Reading the interface between a minibinder and a flavodoxin-like protein

A glutamate sits on a loop of the target, a bacterial flavodoxin-like domain-containing protein, and a helix of the starting binder meets it through both its charge and its backbone. Beside this loop, a strand and a helix supply most of the remaining site. All structures and outcomes here are computed rather than measured, so experiments could tell a different story.

The target sequence: MKKVLVIFHSQEFGNTAACAELVARGIKQAGDIEVELINTNEVNRVDIRKLAACDGVAIGSPDYGSYVAGTIKQLFDDIYVAAKAGISVKGKPCVLFMTHGGGGRGVKALKSLAHDFRLLAEPFTCQGAPEKDCPAAIEQGRILGKAVLG

The starting minibinder, 92 residues long: MTFEEIEAEFEKAADRADAFLREDPTRAELESLFEDLKFLLKALKALGLDDPETKRLKKMLRHYIQFAQLALGALLKKTGRPEEFEEYRGDY

In silico complex, binder last:
């Protein structure tokens, strides 16, 4: 069974968590895929070996000061360190999502940080919380799931 | 167009998009949806209203526009034409 991680930073019941749930729904709609959600606000650190072993990843962050959340920056630093130790994410299928209050300028930083991944689509962005069943968020997940299933 | 007319046309466009989440649309179908949604958002902005109902409809329209953009981008990449996505790029 293919495995996909949805890694994101969010406050409890926050806007980015709502987006992550819709992205996960889209991934599952693409087919028989095991989906695991990881909120970086709730874990110590993401295990990069686990990330390297999965078949695809969705990465999401709020826009904090025209940048990513600190725990998402930490994720990418850990990816960099792991790559130097021979554990690579290069070419792994990836989609991105970002929530914001109105600026949304952090999306460029998120894209830049994710340069080693195979980015499948433009990032999904959302001001505030997504509306119920937001089709763009679901489609972002479907794009990833379809690519993983090949 | 009145607010009510825009809302009714949006509901029709949303039904089309919901079907596309279940069935793969053609490029032409996605382009038609994208243009219709942009027209409705432009018409809604032209009313000059700032009430909560108008703000919510604008947000819904933006969600559906972005759906069309993401679906078009993925389709163009799959068919070997990723550079053609530039004509659908934009902020709304």
């Amino acid at each position: 069974m293919k495995k996909v991680l949805v890694i994101f930073h969010s406050q409890e019941f926050g806007n980015t968590a709502a987006c992550a749930e819709l992205v996960a729904r889209g991934i599952k709609q693409a087919g028989d895929i095991e989906v695991e959600l990881i909120n970086t606000n709730e874990v110590n650190r993401v295990d990069i070996r686990k990330l390297a072993a999965c078949d695809g990843v969705a990465i999401g962050s709020p826009d904090y000061g025209s940048y990513v959340a600190g725990t998402i920056k930490q994720l990418f630093d850990d990816i960099y360190v792991a790559a130097k130790a021979g554990i690579s994410v290069k070419g792994k299928p990836c989609v991105l999502f970002m929530t914001h209050g109105g600026g949304g300028r952090g999306v460029k930083a998120l894209k830049s940080l994710a340069h080693d991944f195979r980015l499948l689509a433009e990032p999904f962005t959302c001001q505030g919380a997504p509306e119920k069943d937001c089709p763009a968020a679901i489609e972002q997940g479907r794009i990833l799931g379809k690519a993983v299933l090949g | 167009m009145t607010f009510e007319e825009i809302e009714a046309e949006f509901e029709k466009a949303a039904d089309r998009a919901d079907a596309f989440l279940r069935e793969d649309p053609t490029r032409a179908e996605l382009e038609s949806l994208f243009e219709d949604l942009k027209f409705l958002l432009k018409a809604l902005k032209a009313l000059g209203l700032d009430d909560p109902e108008t703000k919510r409809l604008k947000k819904m329209l933006r969600h559906y526009i972005q759906f069309a953009q993401l679906a078009l981008g993925a389709l163009l990449k799959k068919t070997g034409r990723p550079e053609e996505f530039e004509e659908y790029r934009g902020d709304y």

That glutamate is target E131. Each trial makes a substitution in the best binder so far, called the parent.

Q: Binder K59, on helix 3, hydrogen-bonds to the backbone of target Q127 and A129 and leans against E131. What does K59H do?

A: Predicted binding is much weaker, and no reliable pose emerges. Histidine probably lacks the reach to make lysine's hydrogen bonds.

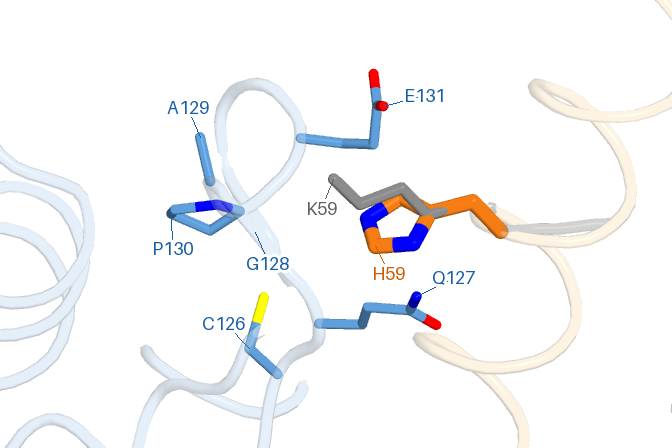
K59H overlaid on the parent's pose near target Q127, A129 and E131, with the old side chain gray, the new one orange and target residues blue. Dashes in these pictures mark polar contacts in a single prediction; the text goes by what most predictions agree on, which may be fewer bonds.

Q: Binder Q66, also on helix 3, touches target F124 and A136 and hydrogen-bonds to the backbone of T125. How does Q66S fare?

A: It is predicted to destabilize the complex severely, leaving the binder's placement uncertain. Serine is also polar, but likely too short to span the gap to the strand.

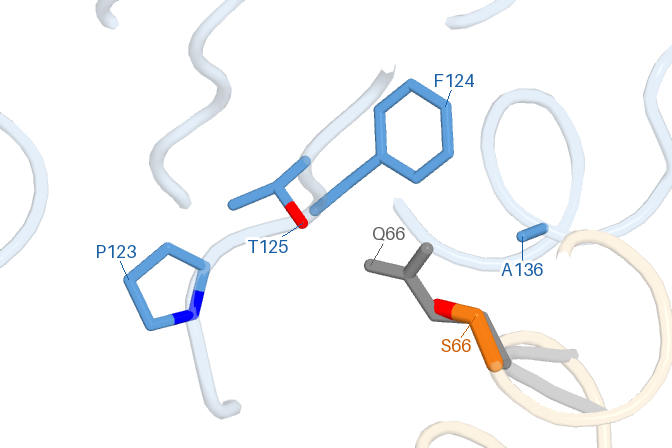
Q66S overlaid near target F124, T125 and A136.

Q: Helix 3 rests Y64 against target P135. What happens with Y64K?

A: The variant is far inferior by the score and has no dependable pose. Aromatic rings stack well on proline, and a flexible, charged lysine is probably a poor stand-in.

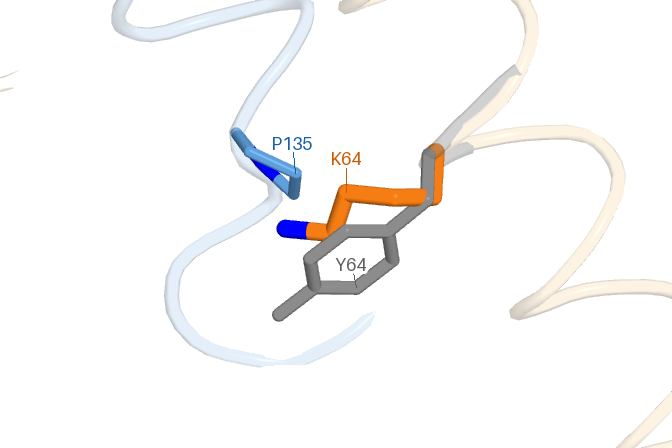
Y64K overlaid beside target P135.

Q: Binder L21, on helix 1, lies against target P135, I138 and E139, while its backbone hydrogen-bonds to R142. What about L21R?

A: It is expected to reduce affinity. The binder docks differently, with R21 forming a salt bridge to target D77, touching Y80, L113 and H115, and approaching the like charge of K73. The original, partly nonpolar patch presumably suits leucine better.

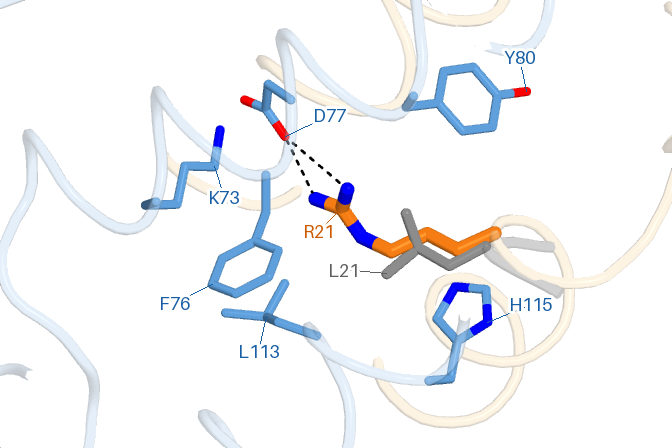
L21R, with the parent laid onto the variant's pose, near target K73, D77, Y80, L113 and H115.

Q: On helix 3, L70 contacts target E122, A136 and Q140. What is the effect of L70I?

A: This variant is predicted to bind much more tightly and becomes the parent. I70 sits against target F124 and Q140, and the backbone of binder F20 gains a hydrogen bond to target R142. Isoleucine is the same size as leucine but branches closer to the backbone, so the gain probably reflects a better fit between the target's strand and helix.

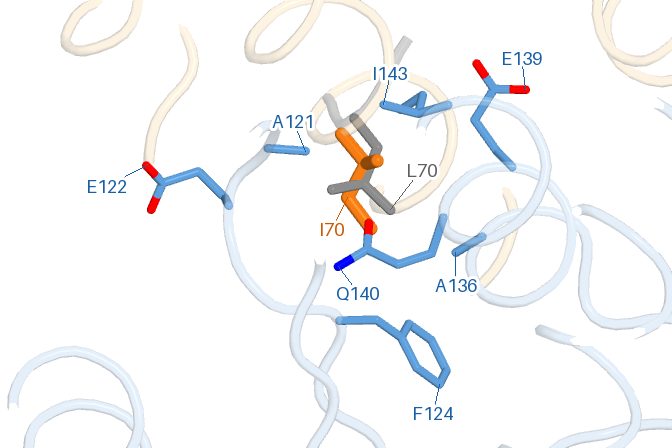
L70I among target E122, F124, A136 and Q140.

Q: Binder F67, a helical turn away, covers target P135, A136 and E139. How does F67V compare?

A: Predicted binding is far weaker, with no trustworthy pose. Valine is hydrophobic too, but likely too small to cover this stretch of helix.

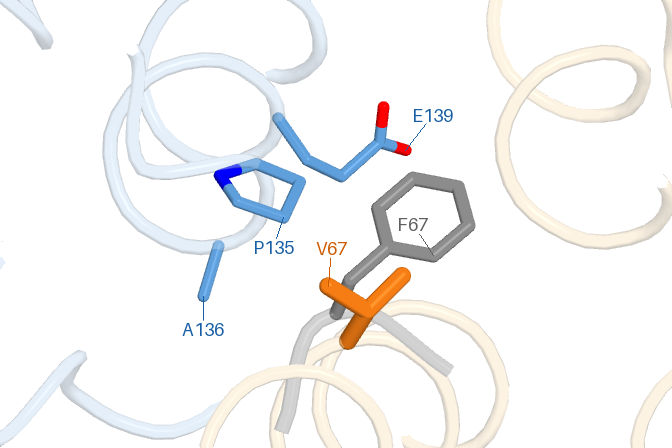
F67V beside target P135, A136 and E139.

Q: In this parent, K59 hydrogen-bonds to the backbone of target A129 and touches E131. What does K59I do?

A: It is expected to reduce affinity sharply, and the docking becomes uncertain. Isoleucine's side chain cannot hydrogen-bond. Together with K59H, this suggests a need for a long side chain with a positive, hydrogen-donating tip.

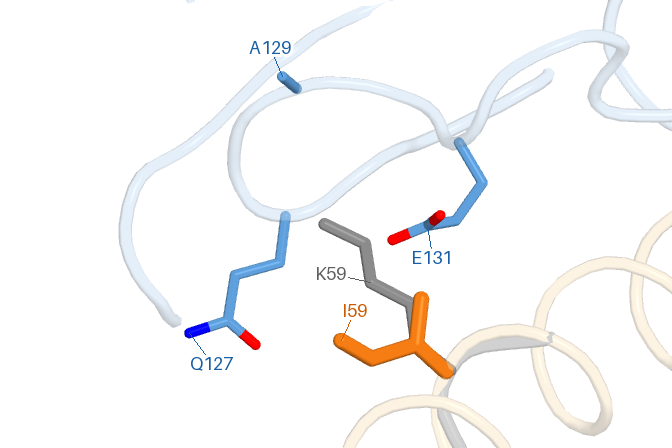
K59I overlaid near target Q127, A129 and E131.

Q: Binder I70 rests on target F124 and Q140. What follows from I70Y?

A: The variant is predicted to bind far more weakly and finds no convincing pose. Tyrosine's ring may be too bulky for the space.

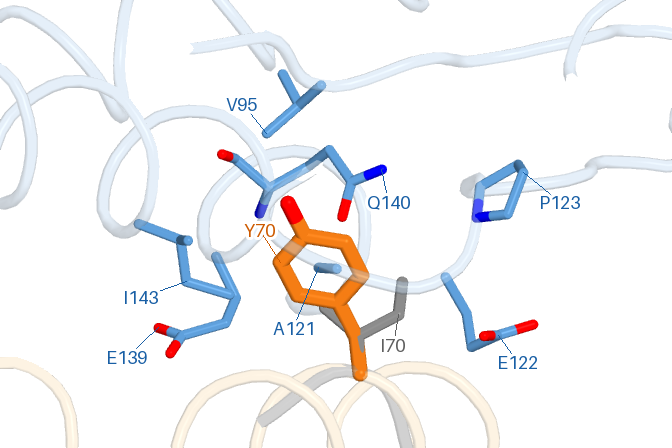
I70Y overlaid near target E122, Q140 and I143.

Q: F20, on binder helix 1, hydrogen-bonds through its backbone to target R142. How does F20V turn out?

A: By the score it is far inferior, and its placement is unreliable. The contacts do not explain this, since valine has the same backbone atoms. The ring may support the binder's own fold.

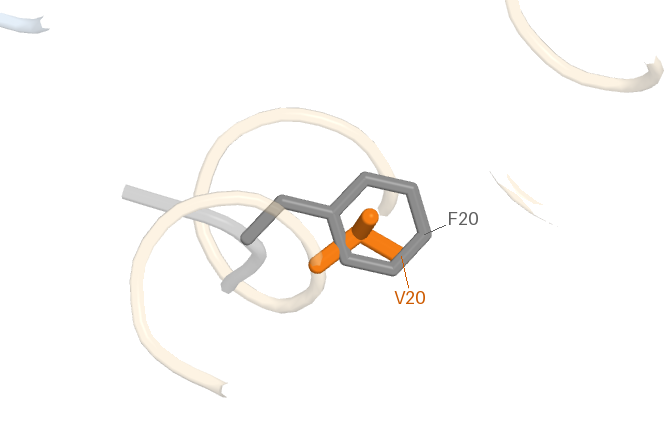
F20V overlaid on the parent's pose, with no target residue close enough to draw.

Q: Binder H63, on helix 3, hydrogen-bonds to the backbone of target E131 and touches both E131 and C134. What about H63W?

A: Predicted binding is weaker. W63 touches target P130, E131 and C134, but the hydrogen bond is gone. Binder K59 also loses its packing against E131, and binder R89 nears the like charge of target K111. The extra surface apparently cannot repay these costs.

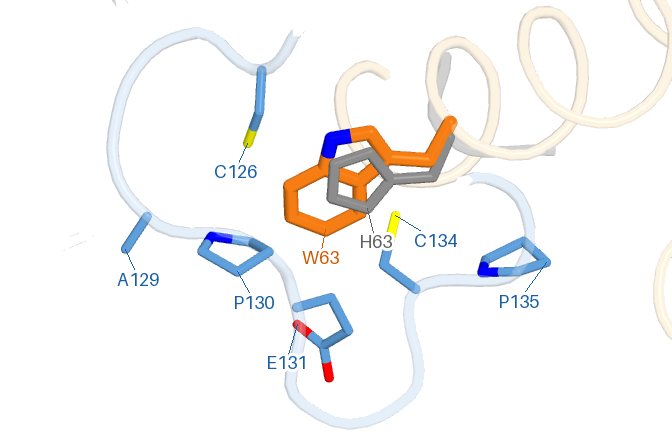
H63W beside target P130, E131 and C134.

Q: From binder helix 4, F85 leans on target E122. What does F85G do?

A: The variant is about level by the score, so the parent stays. G85 makes no lasting target contact, while binder R89 now packs against E122. Either the ring contributes little or the arginine compensates.

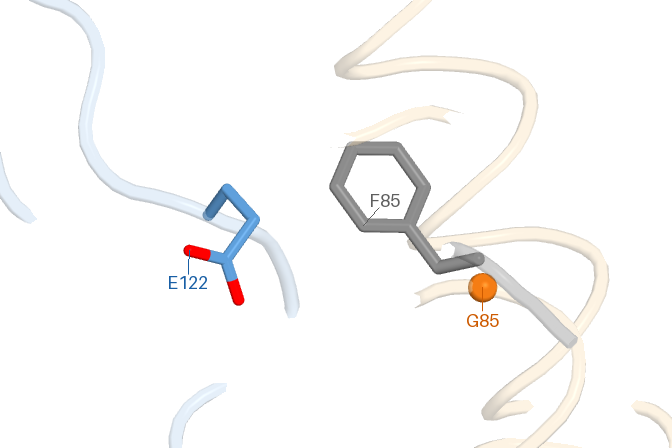
F85G beside target E122.

Q: Binder R56, on helix 3, forms a salt bridge with target E131. How does R56L fare?

A: It is predicted to destabilize the complex greatly, and no clear pose remains. Leucine cannot pair with a carboxylate, which suggests that the salt bridge anchors this end of the helix.

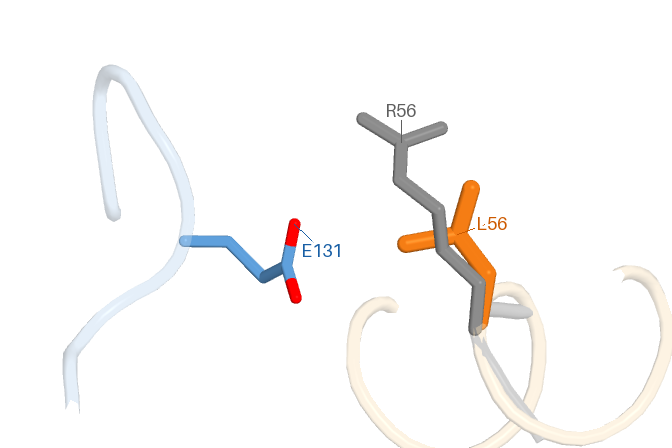
R56L overlaid beside target E131.

Q: Binder H63 still touches target E131 and C134 and bonds to the E131 backbone. What happens with H63E?

A: It is expected to enhance affinity and is carried forward. E63 keeps the same packing and hydrogen bond, so the contacts alone do not explain the gain, which comes despite the acidic neighbor. Set beside H63W, it suggests that preserving the backbone bond matters more than adding bulk.

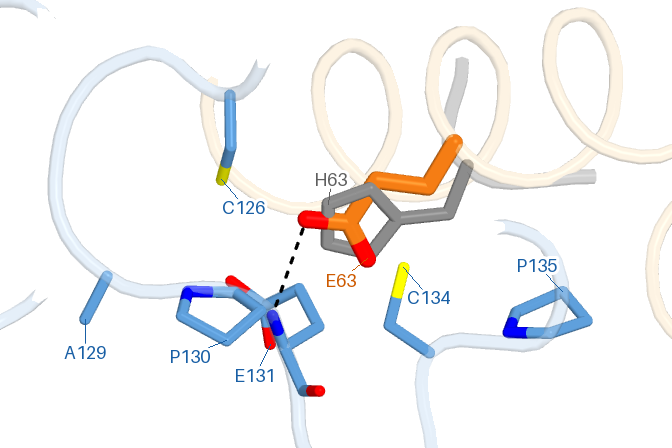
H63E beside target E131 and C134.

Q: Binder Y64 remains against target P135. What is the effect of Y64I?

A: The variant is predicted to bind much more weakly. I64 has no persistent target contact, and binder F20 loses its hydrogen bond to target R142. As with Y64K, the missing feature is probably the ring, since hydrophobicity alone does not replace it.

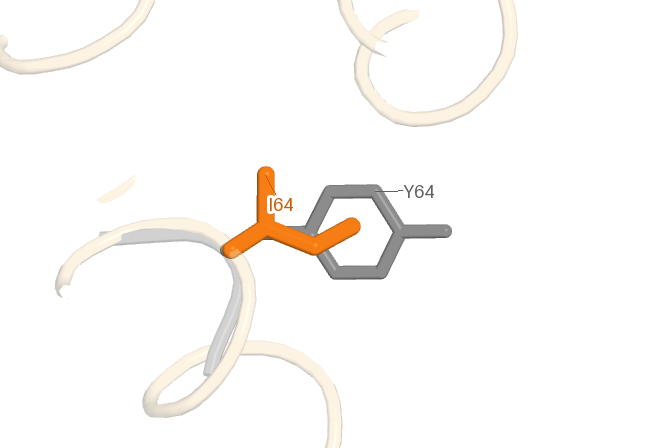
Y64I, with the parent laid onto the variant's pose and no target residue close enough to draw.

Q: With binder I70 contacting target F124 and Q140, how does I70K compare?

A: It is far inferior by the score, without a credible pose. Although target E122 is nearby, partly burying a charge likely costs too much. Of the residues tried here, compact, nonpolar isoleucine seems to fit best.

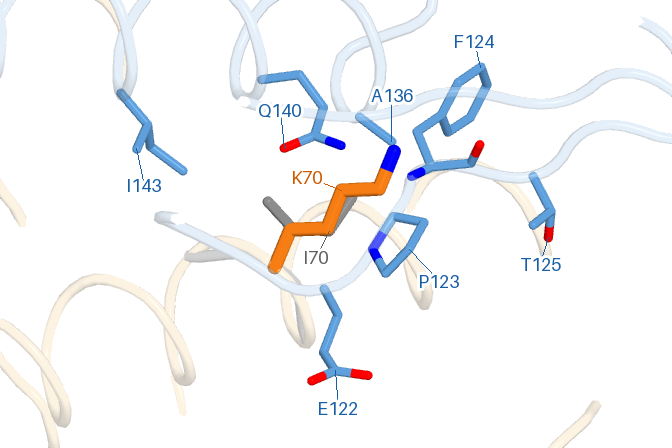
I70K overlaid near target E122, F124 and Q140.

Q: E23, in a binder loop, makes no consistent contact with the target. What does E23S do?

A: Predicted binding is stronger, and the substitution is kept. The backbone of S23 hydrogen-bonds to target R142, while binder D24 gives up its salt bridge to that arginine and binder K77 gains contact with target A121. Serine may help indirectly, by letting the loop settle differently.

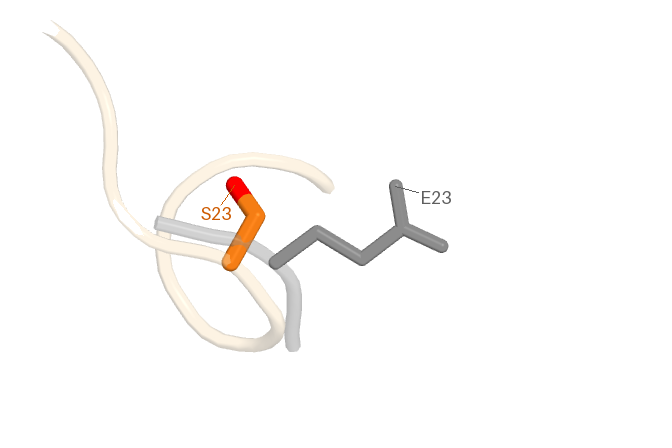
E23S, with no target residue close enough to draw.

The best design overall is E23S+H63E+L70I, far superior to the start by the score and with a confidently predicted interface.

Its sequence: MTFEEIEAEFEKAADRADAFLRSDPTRAELESLFEDLKFLLKALKALGLDDPETKRLKKMLREYIQFAQIALGALLKKTGRPEEFEEYRGDY

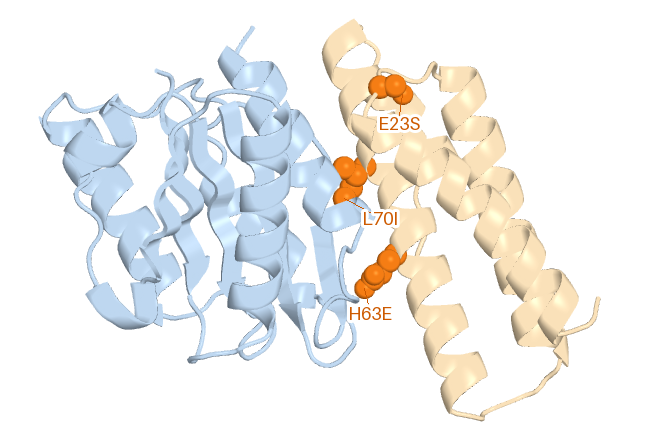
The final complex, with the target pale blue, the binder pale orange and the side chains of E23S+H63E+L70I as orange spheres.

What does this target want? The predictions favor an interface carried mainly by binder helix 3. Facing the target's E131 loop and the adjoining strand, they favor polar side chains with reach: R56 for the salt bridge, and K59, E63 and Q66 for hydrogen bonds to the target backbone. Around target P135 they favor aromatic rings at binder positions 64 and 67, with leucine at 21. Against target F124 they favor isoleucine at 70. Binder F20 and S23 are preferred where the backbone meets target R142, while the ring at binder position 85 appears dispensable.

The same predictions argue against shortening the polar side chains at 56, 59 and 66, trading the rings at 20, 64 or 67 for smaller branched groups, placing a positive charge at 21, 64 or 70, and crowding 63 or 70 with a large aromatic.